Q: The target is a DUF2268 domain-containing protein from Gammaproteobacteria: MLASFRSGSLRRHVVHEVHHCLRMAGPGYGWTLGEAMISEGLLGQFVRRVLGSEPELWERALAPEELLSSPVEFQLLEATYYDHSEWFFGTGTRPRWLGYTLGYQMVDAWLAKQGEVDAATWVNVPAQDILANATQEGLVTRP

The starting design is a 66-residue minibinder: NELIDRIKAALDAGDLPEALELLLELYREYRADGGFENEEFRKKVRDIGIAVLERIIEQVKKEQQQ

Where does it sit?

A: Its second and third helices lie against a largely hydrophobic, helical surface that includes target V18, L22, F46, A119 and V123. All structures and changes in binding here are computed, not measured. Each variant is built on and compared with the reference, the best design so far.

Q: Binder Y27 rests on target C21, and I56 grazes target V50 and L51. Say we engineer in Y27->N + I56->N. Gain, loss, or no real change?

A: A predicted loss, with no reliable bound arrangement. Small, polar asparagines probably suit these nonpolar surroundings poorly, though either could be responsible.

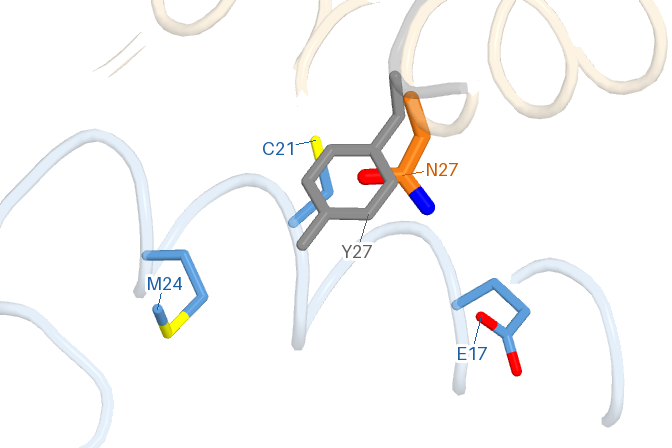
Y27->N near target E17, C21 and M24, with the old side chain gray, the new one orange and target residues blue. These views use one predicted model apiece and draw its polar contacts as dashes; only those that persist from model to model count as bonds in the text.

Q: Binder L20 lies against target F5 and V14, and E54 against target A119. Were the binder to carry L20->I + E54->A, how would it fare?

A: Likely better, so this becomes the reference. I20 only brushes target V14 and V18, and A54 hardly reaches A119, but binder L53, I56 and V60 now meet target A119, V18 and L51, respectively. Other contacts lapse, so the helices may simply settle more comfortably.

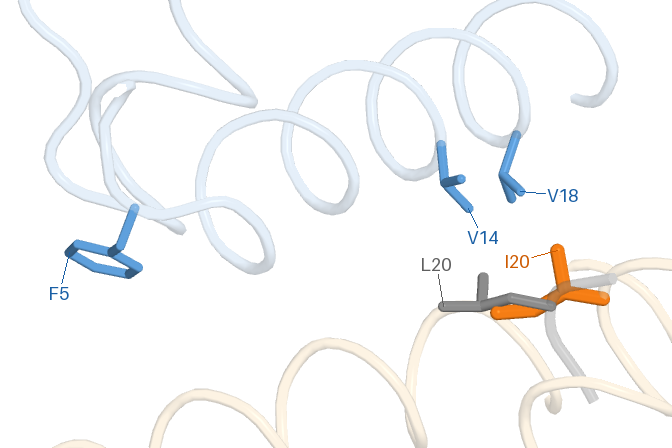
L20->I beside target F5, V14 and V18.

Q: Binder Y27 touches target C21 and M24, V60 touches target L51, and E39 has no lasting contact. Does Y27->F + E39->P + V60->A weaken or strengthen the grip?

A: It strengthens the predicted grip, and all three carry forward. F27 nestles against target V18, C21 and L22, A60 meets target V50, and P39 stays clear. Shedding the hydroxyl plausibly lets the ring enter a greasier spot, though its share is not isolated.

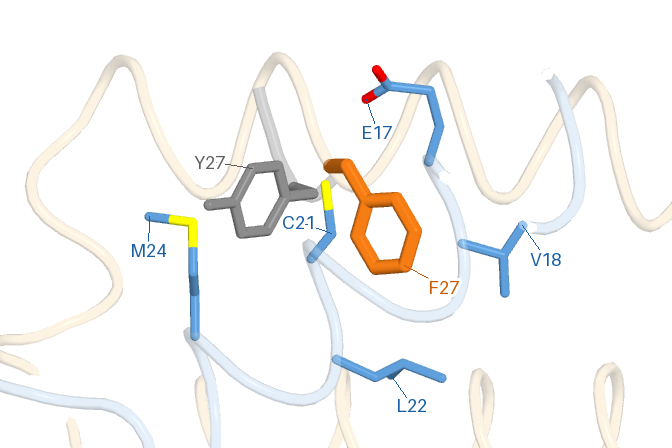
Y27->F among target E17, V18, C21, L22 and M24.

Q: Binder P17 skims target M1, and A60 sits on target V50. Is P17->Y + A60->W a gain or a loss, in your view?

A: Seemingly a wash in the predictions, so the reference stays. Y17 meets target F5 and hydrogen-bonds to R11, while W60 covers target R11, V15 and L51. The contacts don't explain why this brings no benefit.

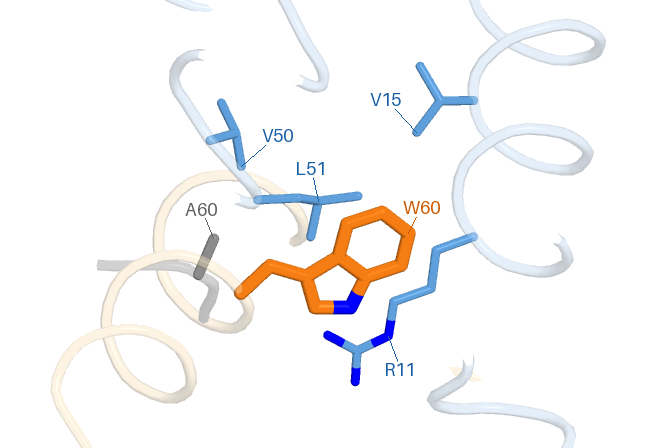
A60->W with target R11, V15, V50 and L51.

Q: Binder F36 contacts target M24, L53 contacts target F46 and A119, and N38 has no steady partner. Does F36->M + N38->T + L53->M still hold on as well?

A: Yes, just as well by prediction, but it is not kept. M53 extends its reach to target V18, H19, L22 and V123, while M36 only grazes A25 and T38 stays free. Gains and losses may cancel.

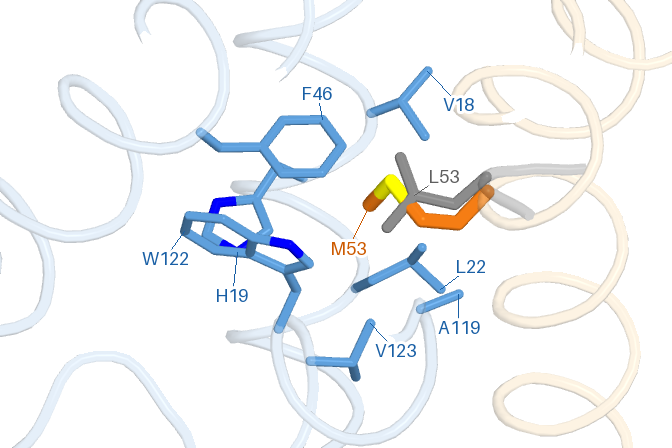
L53->M amid target V18, H19, L22, F46, A119 and V123.

Q: Binder R46 brushes target L22, A25, G26 and N124, G49 brushes L22, and I57 presses on target F46, V50 and A119. Does R46->V + G49->L + I57->S do anything at all?

A: Yes, it greatly weakens predicted binding, leaving no dependable pose. Serine probably gives up hydrophobic packing, and leucine in place of glycine may crowd target L22.

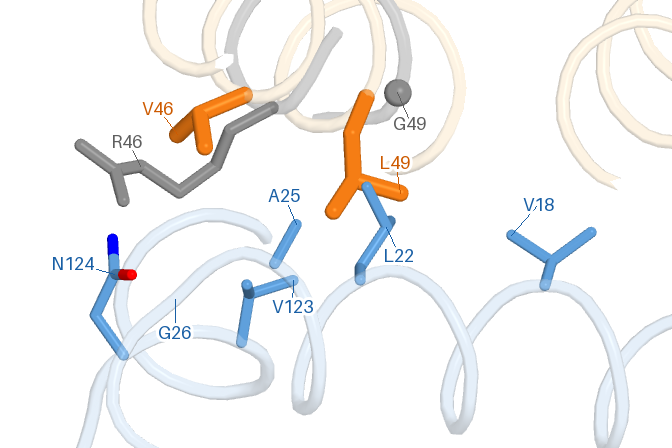
R46->V + G49->L laid onto the reference pose, near target V18, L22, A25 and V123.

Q: Binder Y30 lies on target A25, F36 on target M24, and I50 on target A119, A120 and V123. Say we introduce Y30->F + F36->M + I50->V. Gain, loss, or neither?

A: No real change is predicted, and the reference stands. Each new side chain keeps the same partners, suggesting that these positions tolerate modest nonpolar swaps.

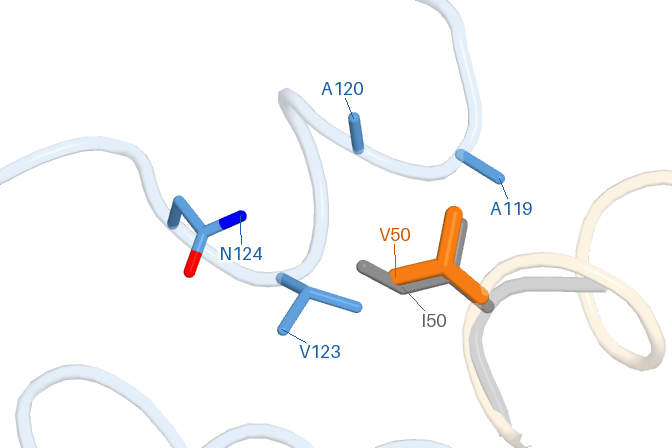
I50->V facing target A119, A120, V123 and N124.

Q: Binder V45 lightly touches target L22, R46 skims target L22, A25, G26 and N124, and E63 grazes target R11. How would V45->L + R46->L + E63->M fare?

A: It is predicted to fare far better, and becomes the reference. L46 settles onto target L22, A25 and G26, M63 onto target L10, and L45 brushes L22 and A25. Binder R42 also regains hydrogen bonds to the backbone of target A25 and G26. Replacing loosely engaged charges with nonpolar packing probably helps, but the credit belongs to the set.

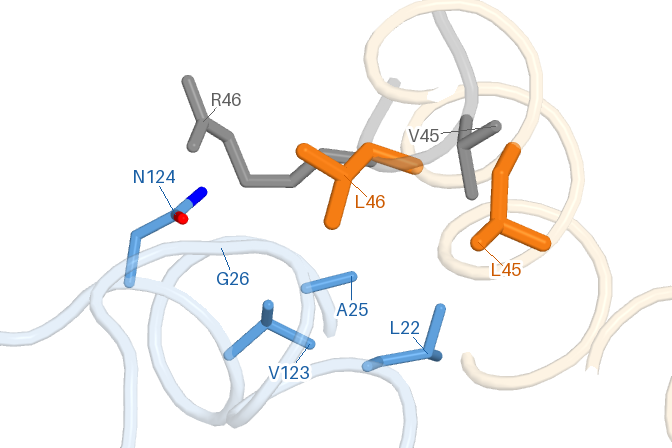
R46->L + V45->L beside target L22, A25, G26, V123 and N124.

Q: Binder L46 now rests on target L22, A25 and G26, while E21 has no stable contact. Does E21->I + L46->Y weaken or strengthen the grip?

A: It sharply weakens the modelled grip. I21 reaches target L2, and Y46 meets target G26 and hydrogen-bonds to N124, but leaves L22 and A25. The ring may be too large for leucine's niche.

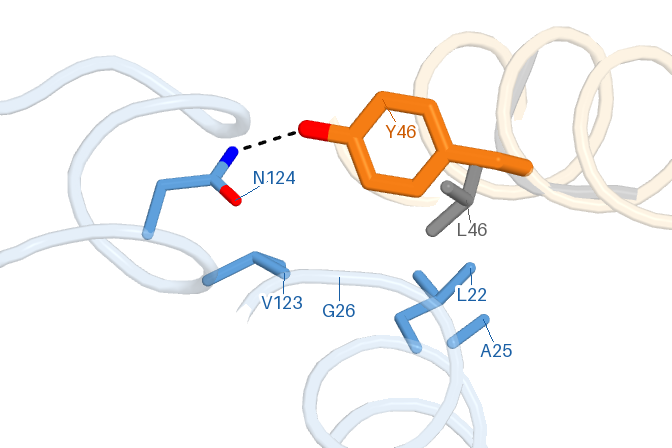
L46->Y with target L22, A25, G26, V123 and N124.

Q: Besides that L46 packing, binder I57 contacts target F46, V50 and A119, and K61 forms a salt bridge with target E116. Is L46->N + I57->W + K61->Y a gain or a loss?

A: A large predicted loss, with no trustworthy placement. Polarity at 46, bulk at 57 and removal of the charge at 61 could each contribute.

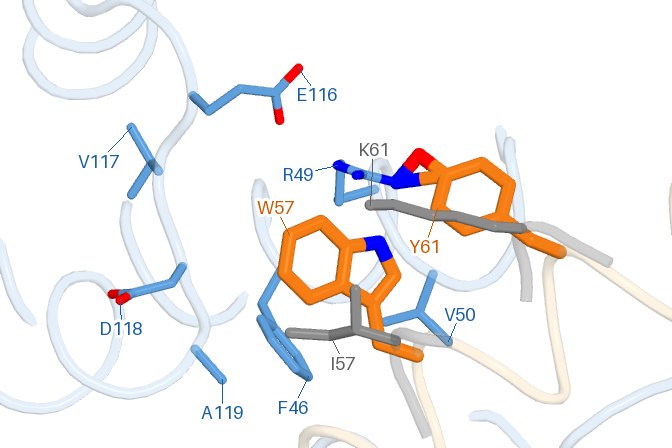
I57->W + K61->Y near target F46, V50, E116 and A119.

Q: Binder L53 sits against target L22, F46 and A119, and E21 is unengaged. Does E21->Q + L53->W hold on as well as before?

A: Yes, it is expected to hold about equally, leaving the reference unchanged. Q21 stays free, while W53 spans target V15, V18, H19, F46, A119 and V123. This pocket seems to accept bulk without rewarding it.

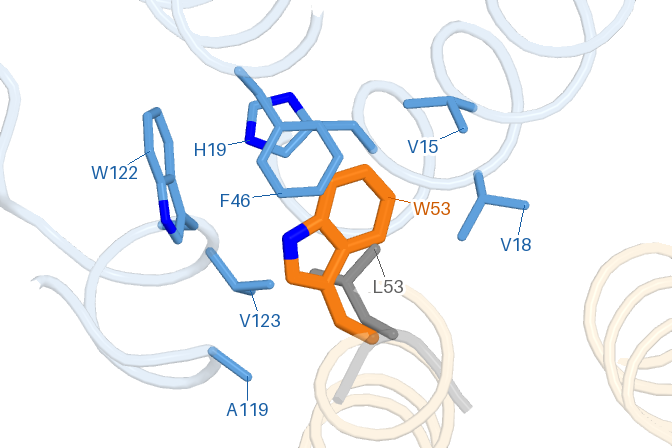
L53->W amid target V15, V18, H19, F46, A119 and V123.

Q: Binder Q64 just reaches target V50, and E21 again has no partner. Does E21->R + Q64->R do anything to binding?

A: Not really; it is computed as neutral and is not kept. R64 hydrogen-bonds to the backbone of target R49 and leans on L51, while R21 finds nothing steady. Contacts near the helix end may be too exposed to matter much.

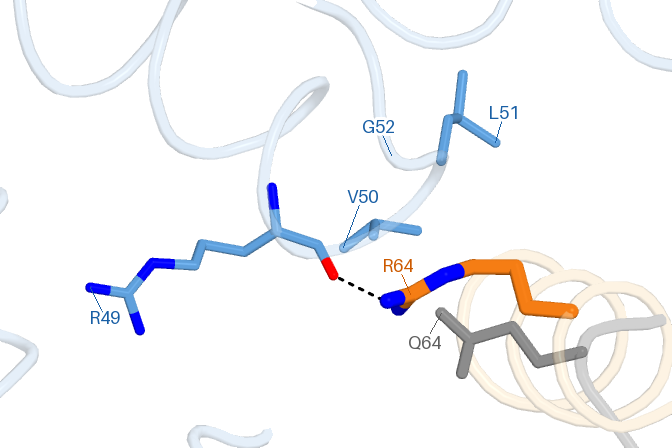
Q64->R beside target R49, V50, L51 and G52.

Q: Binder R42 bonds to the backbone of target A25 and G26, L45 brushes target L22 and A25, and K61 pairs with target E116. Say we make R42->V + L45->F + K61->F. Gain, loss, or no change?

A: A predicted loss. F45 lies against target C21, L22 and A25, but V42 merely grazes A25 and F61 skims target R49. The added packing apparently cannot replace the hydrogen bonds and salt bridge.

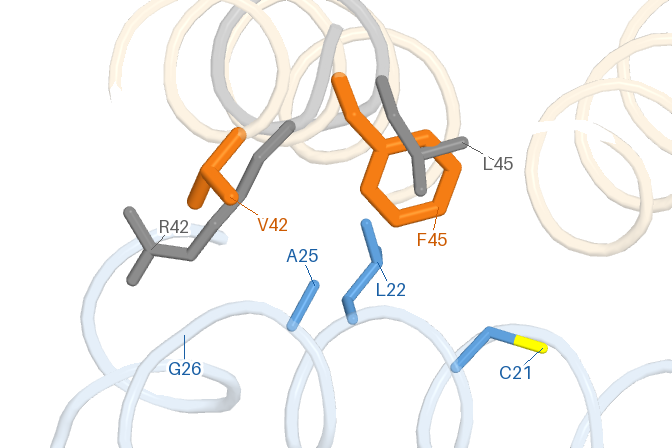
L45->F + R42->V near target C21, L22, A25 and G26.

Q: Binder L53 touches target L22, F46 and A119, M63 touches target L10, and K62 has no regular partner. Were the binder to carry L53->F + K62->E + M63->E, how would it compare?

A: Likely worse than the reference. F53 contacts target V15, H19, F46, A119, W122 and V123, E62 stays free, and E63 forms a salt bridge with target R11. Losing the L10 packing may outweigh that bridge, though the other substitutions could also matter.

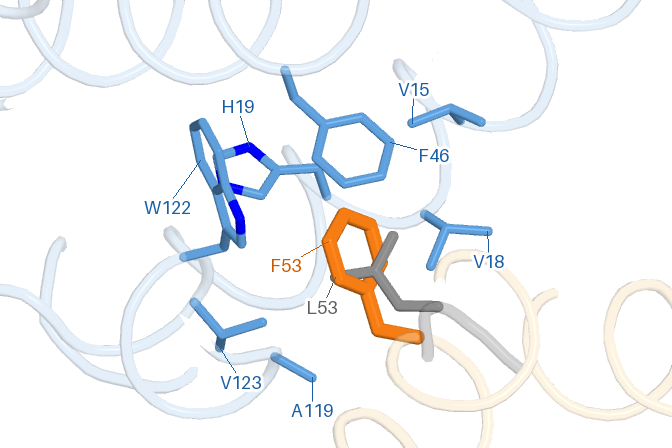
L53->F among target V15, H19, F46, A119, W122 and V123.

Q: Binder R42 holds the target backbone at A25 and G26, while L53 and I57 share target F46 and A119. Does R42->L + L53->D + I57->P weaken or strengthen the grip?

A: It is predicted to weaken it severely, and no convincing pose emerges. Aspartate would bury a charge, proline would probably disrupt the helix, and leucine cannot make arginine's side-chain hydrogen bonds.

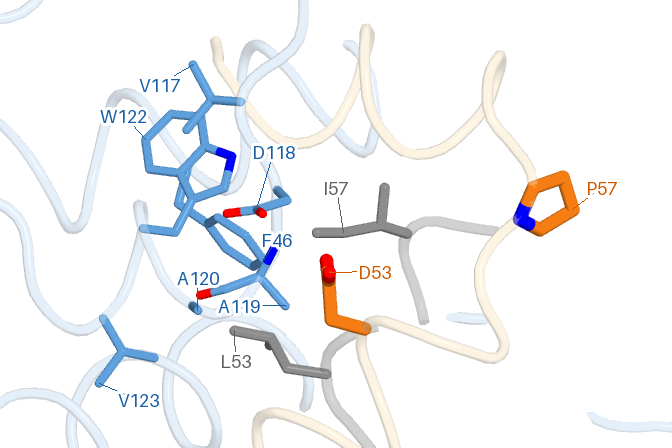
L53->D + I57->P laid onto the reference pose, near target F46, A119, W122 and V123.

Q: Binder L45 skims target L22 and A25, and L53 meets target L22, F46 and A119. Is L45->V + L53->M a gain or a loss?

A: Seemingly a loss, as modelled. M53 adds target V18, H19 and V123, but V45 only brushes L22, and binder L46 loses its packing there. Since M53 appears in an earlier neutral variant, suspicion falls on the shorter side chain at 45.

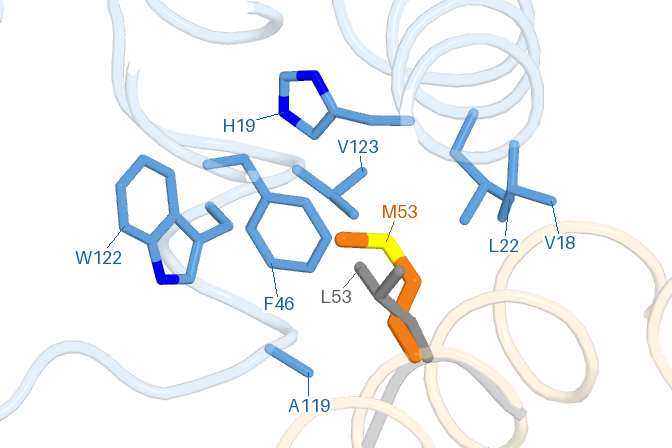
L53->M with target V18, H19, L22, F46, A119 and V123.

Q: Binder D15 is a loop residue without steady contact, and L46 covers target L22, A25 and G26. Does D15->N + L46->Q still hold on as well?

A: No, it is expected to hold less well. N15 remains unengaged, while Q46 trades leucine's packing for a hydrogen bond to target N124, probably a poor exchange.

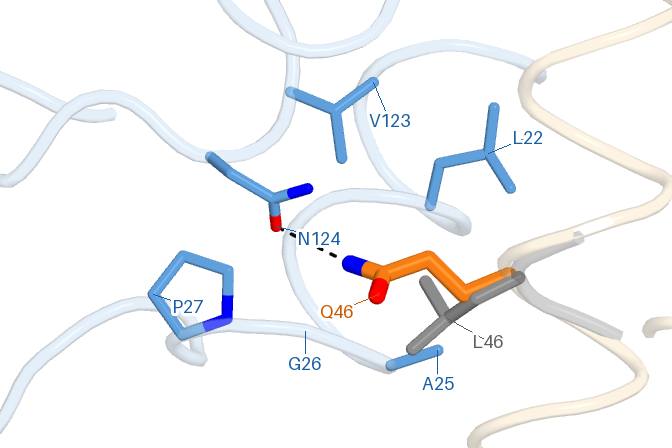
L46->Q beside target L22, A25, G26 and N124.

Q: Binder F27 rests on target V18, C21 and L22, L46 on target L22, A25 and G26, and I50 on target A119, A120 and V123. Does F27->Y + L46->N + I50->V affect binding at all?

A: Yes, predicted binding is much weaker, and the binder shifts. Y27 lies on target C21 and M24, N46 hydrogen-bonds to target N124, and binder V50 keeps its partners. Withdrawing both 27 and 46 from target L22 is a plausible cause.

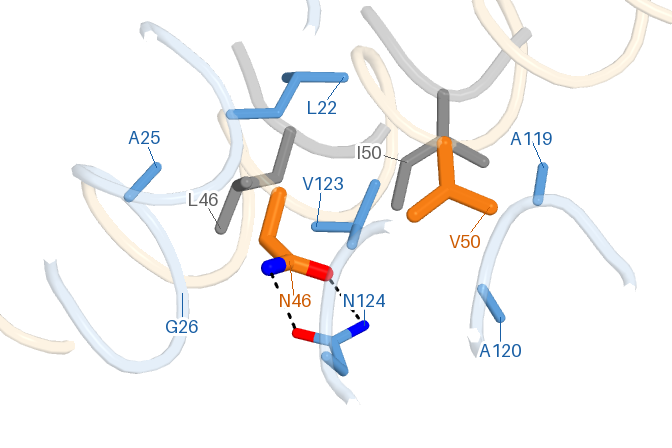
I50->V + L46->N near target L22, A25, A119, V123 and N124.

Q: Binder F27 and L46 flank target L22, with those same contacts. Say we engineer in F27->G + L46->F. Gain, loss, or no real change?

A: A large predicted loss. G27 scarcely reaches target C21, and the new ring at 46 meets target A25, G26, V123 and N124 but misses L22. Removing one ring probably leaves a gap that the other cannot fill.

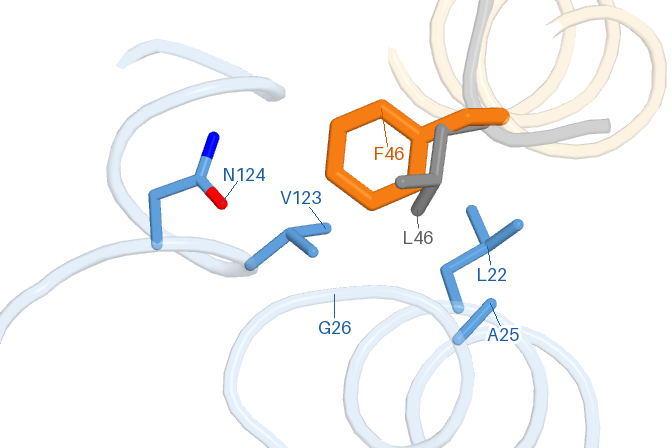
L46->F with target L22, A25, G26, V123 and N124.

Q: Which design comes out best overall?

A: The one carrying L20->I + Y27->F + E39->P + V45->L + R46->L + E54->A + V60->A + E63->M. It is predicted to bind far better than the start, with a confidently modelled interface.

Its sequence is: NELIDRIKAALDAGDLPEAIELLLELFREYRADGGFENPEFRKKLLDIGIAVLARIIEQAKKMQQQ

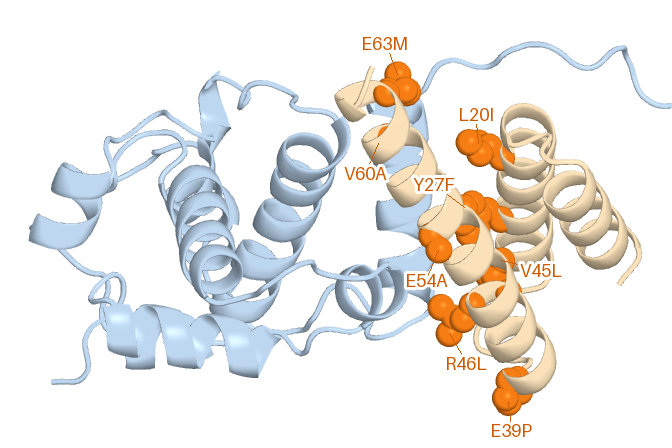
The final complex, with the target pale blue, the binder pale orange and side chains that differ from the start as orange spheres.

Q: What does this target want from a binder?

A: The predictions favor well-fitted hydrophobic packing, though each position's role is inferred from combined substitutions. Around target L22, they favor phenylalanine at binder 27 and leucines at 45 and 46. Binder I50, L53 and I57 cover the patch formed by target F46, A119 and V123, with valine tolerated at 50, and methionine or tryptophan at 53 in some combinations. At the edges, they favor binder R42 bonding to the target backbone, K61 pairing with target E116, and M63 against target L10.

They disfavor small or polar residues at 27, polar or aromatic ones at 46, and charge, proline or drastic size changes in the packing around 57. Extra contacts alone are no sign of better predicted binding, especially when they come at the expense of packing against target L22.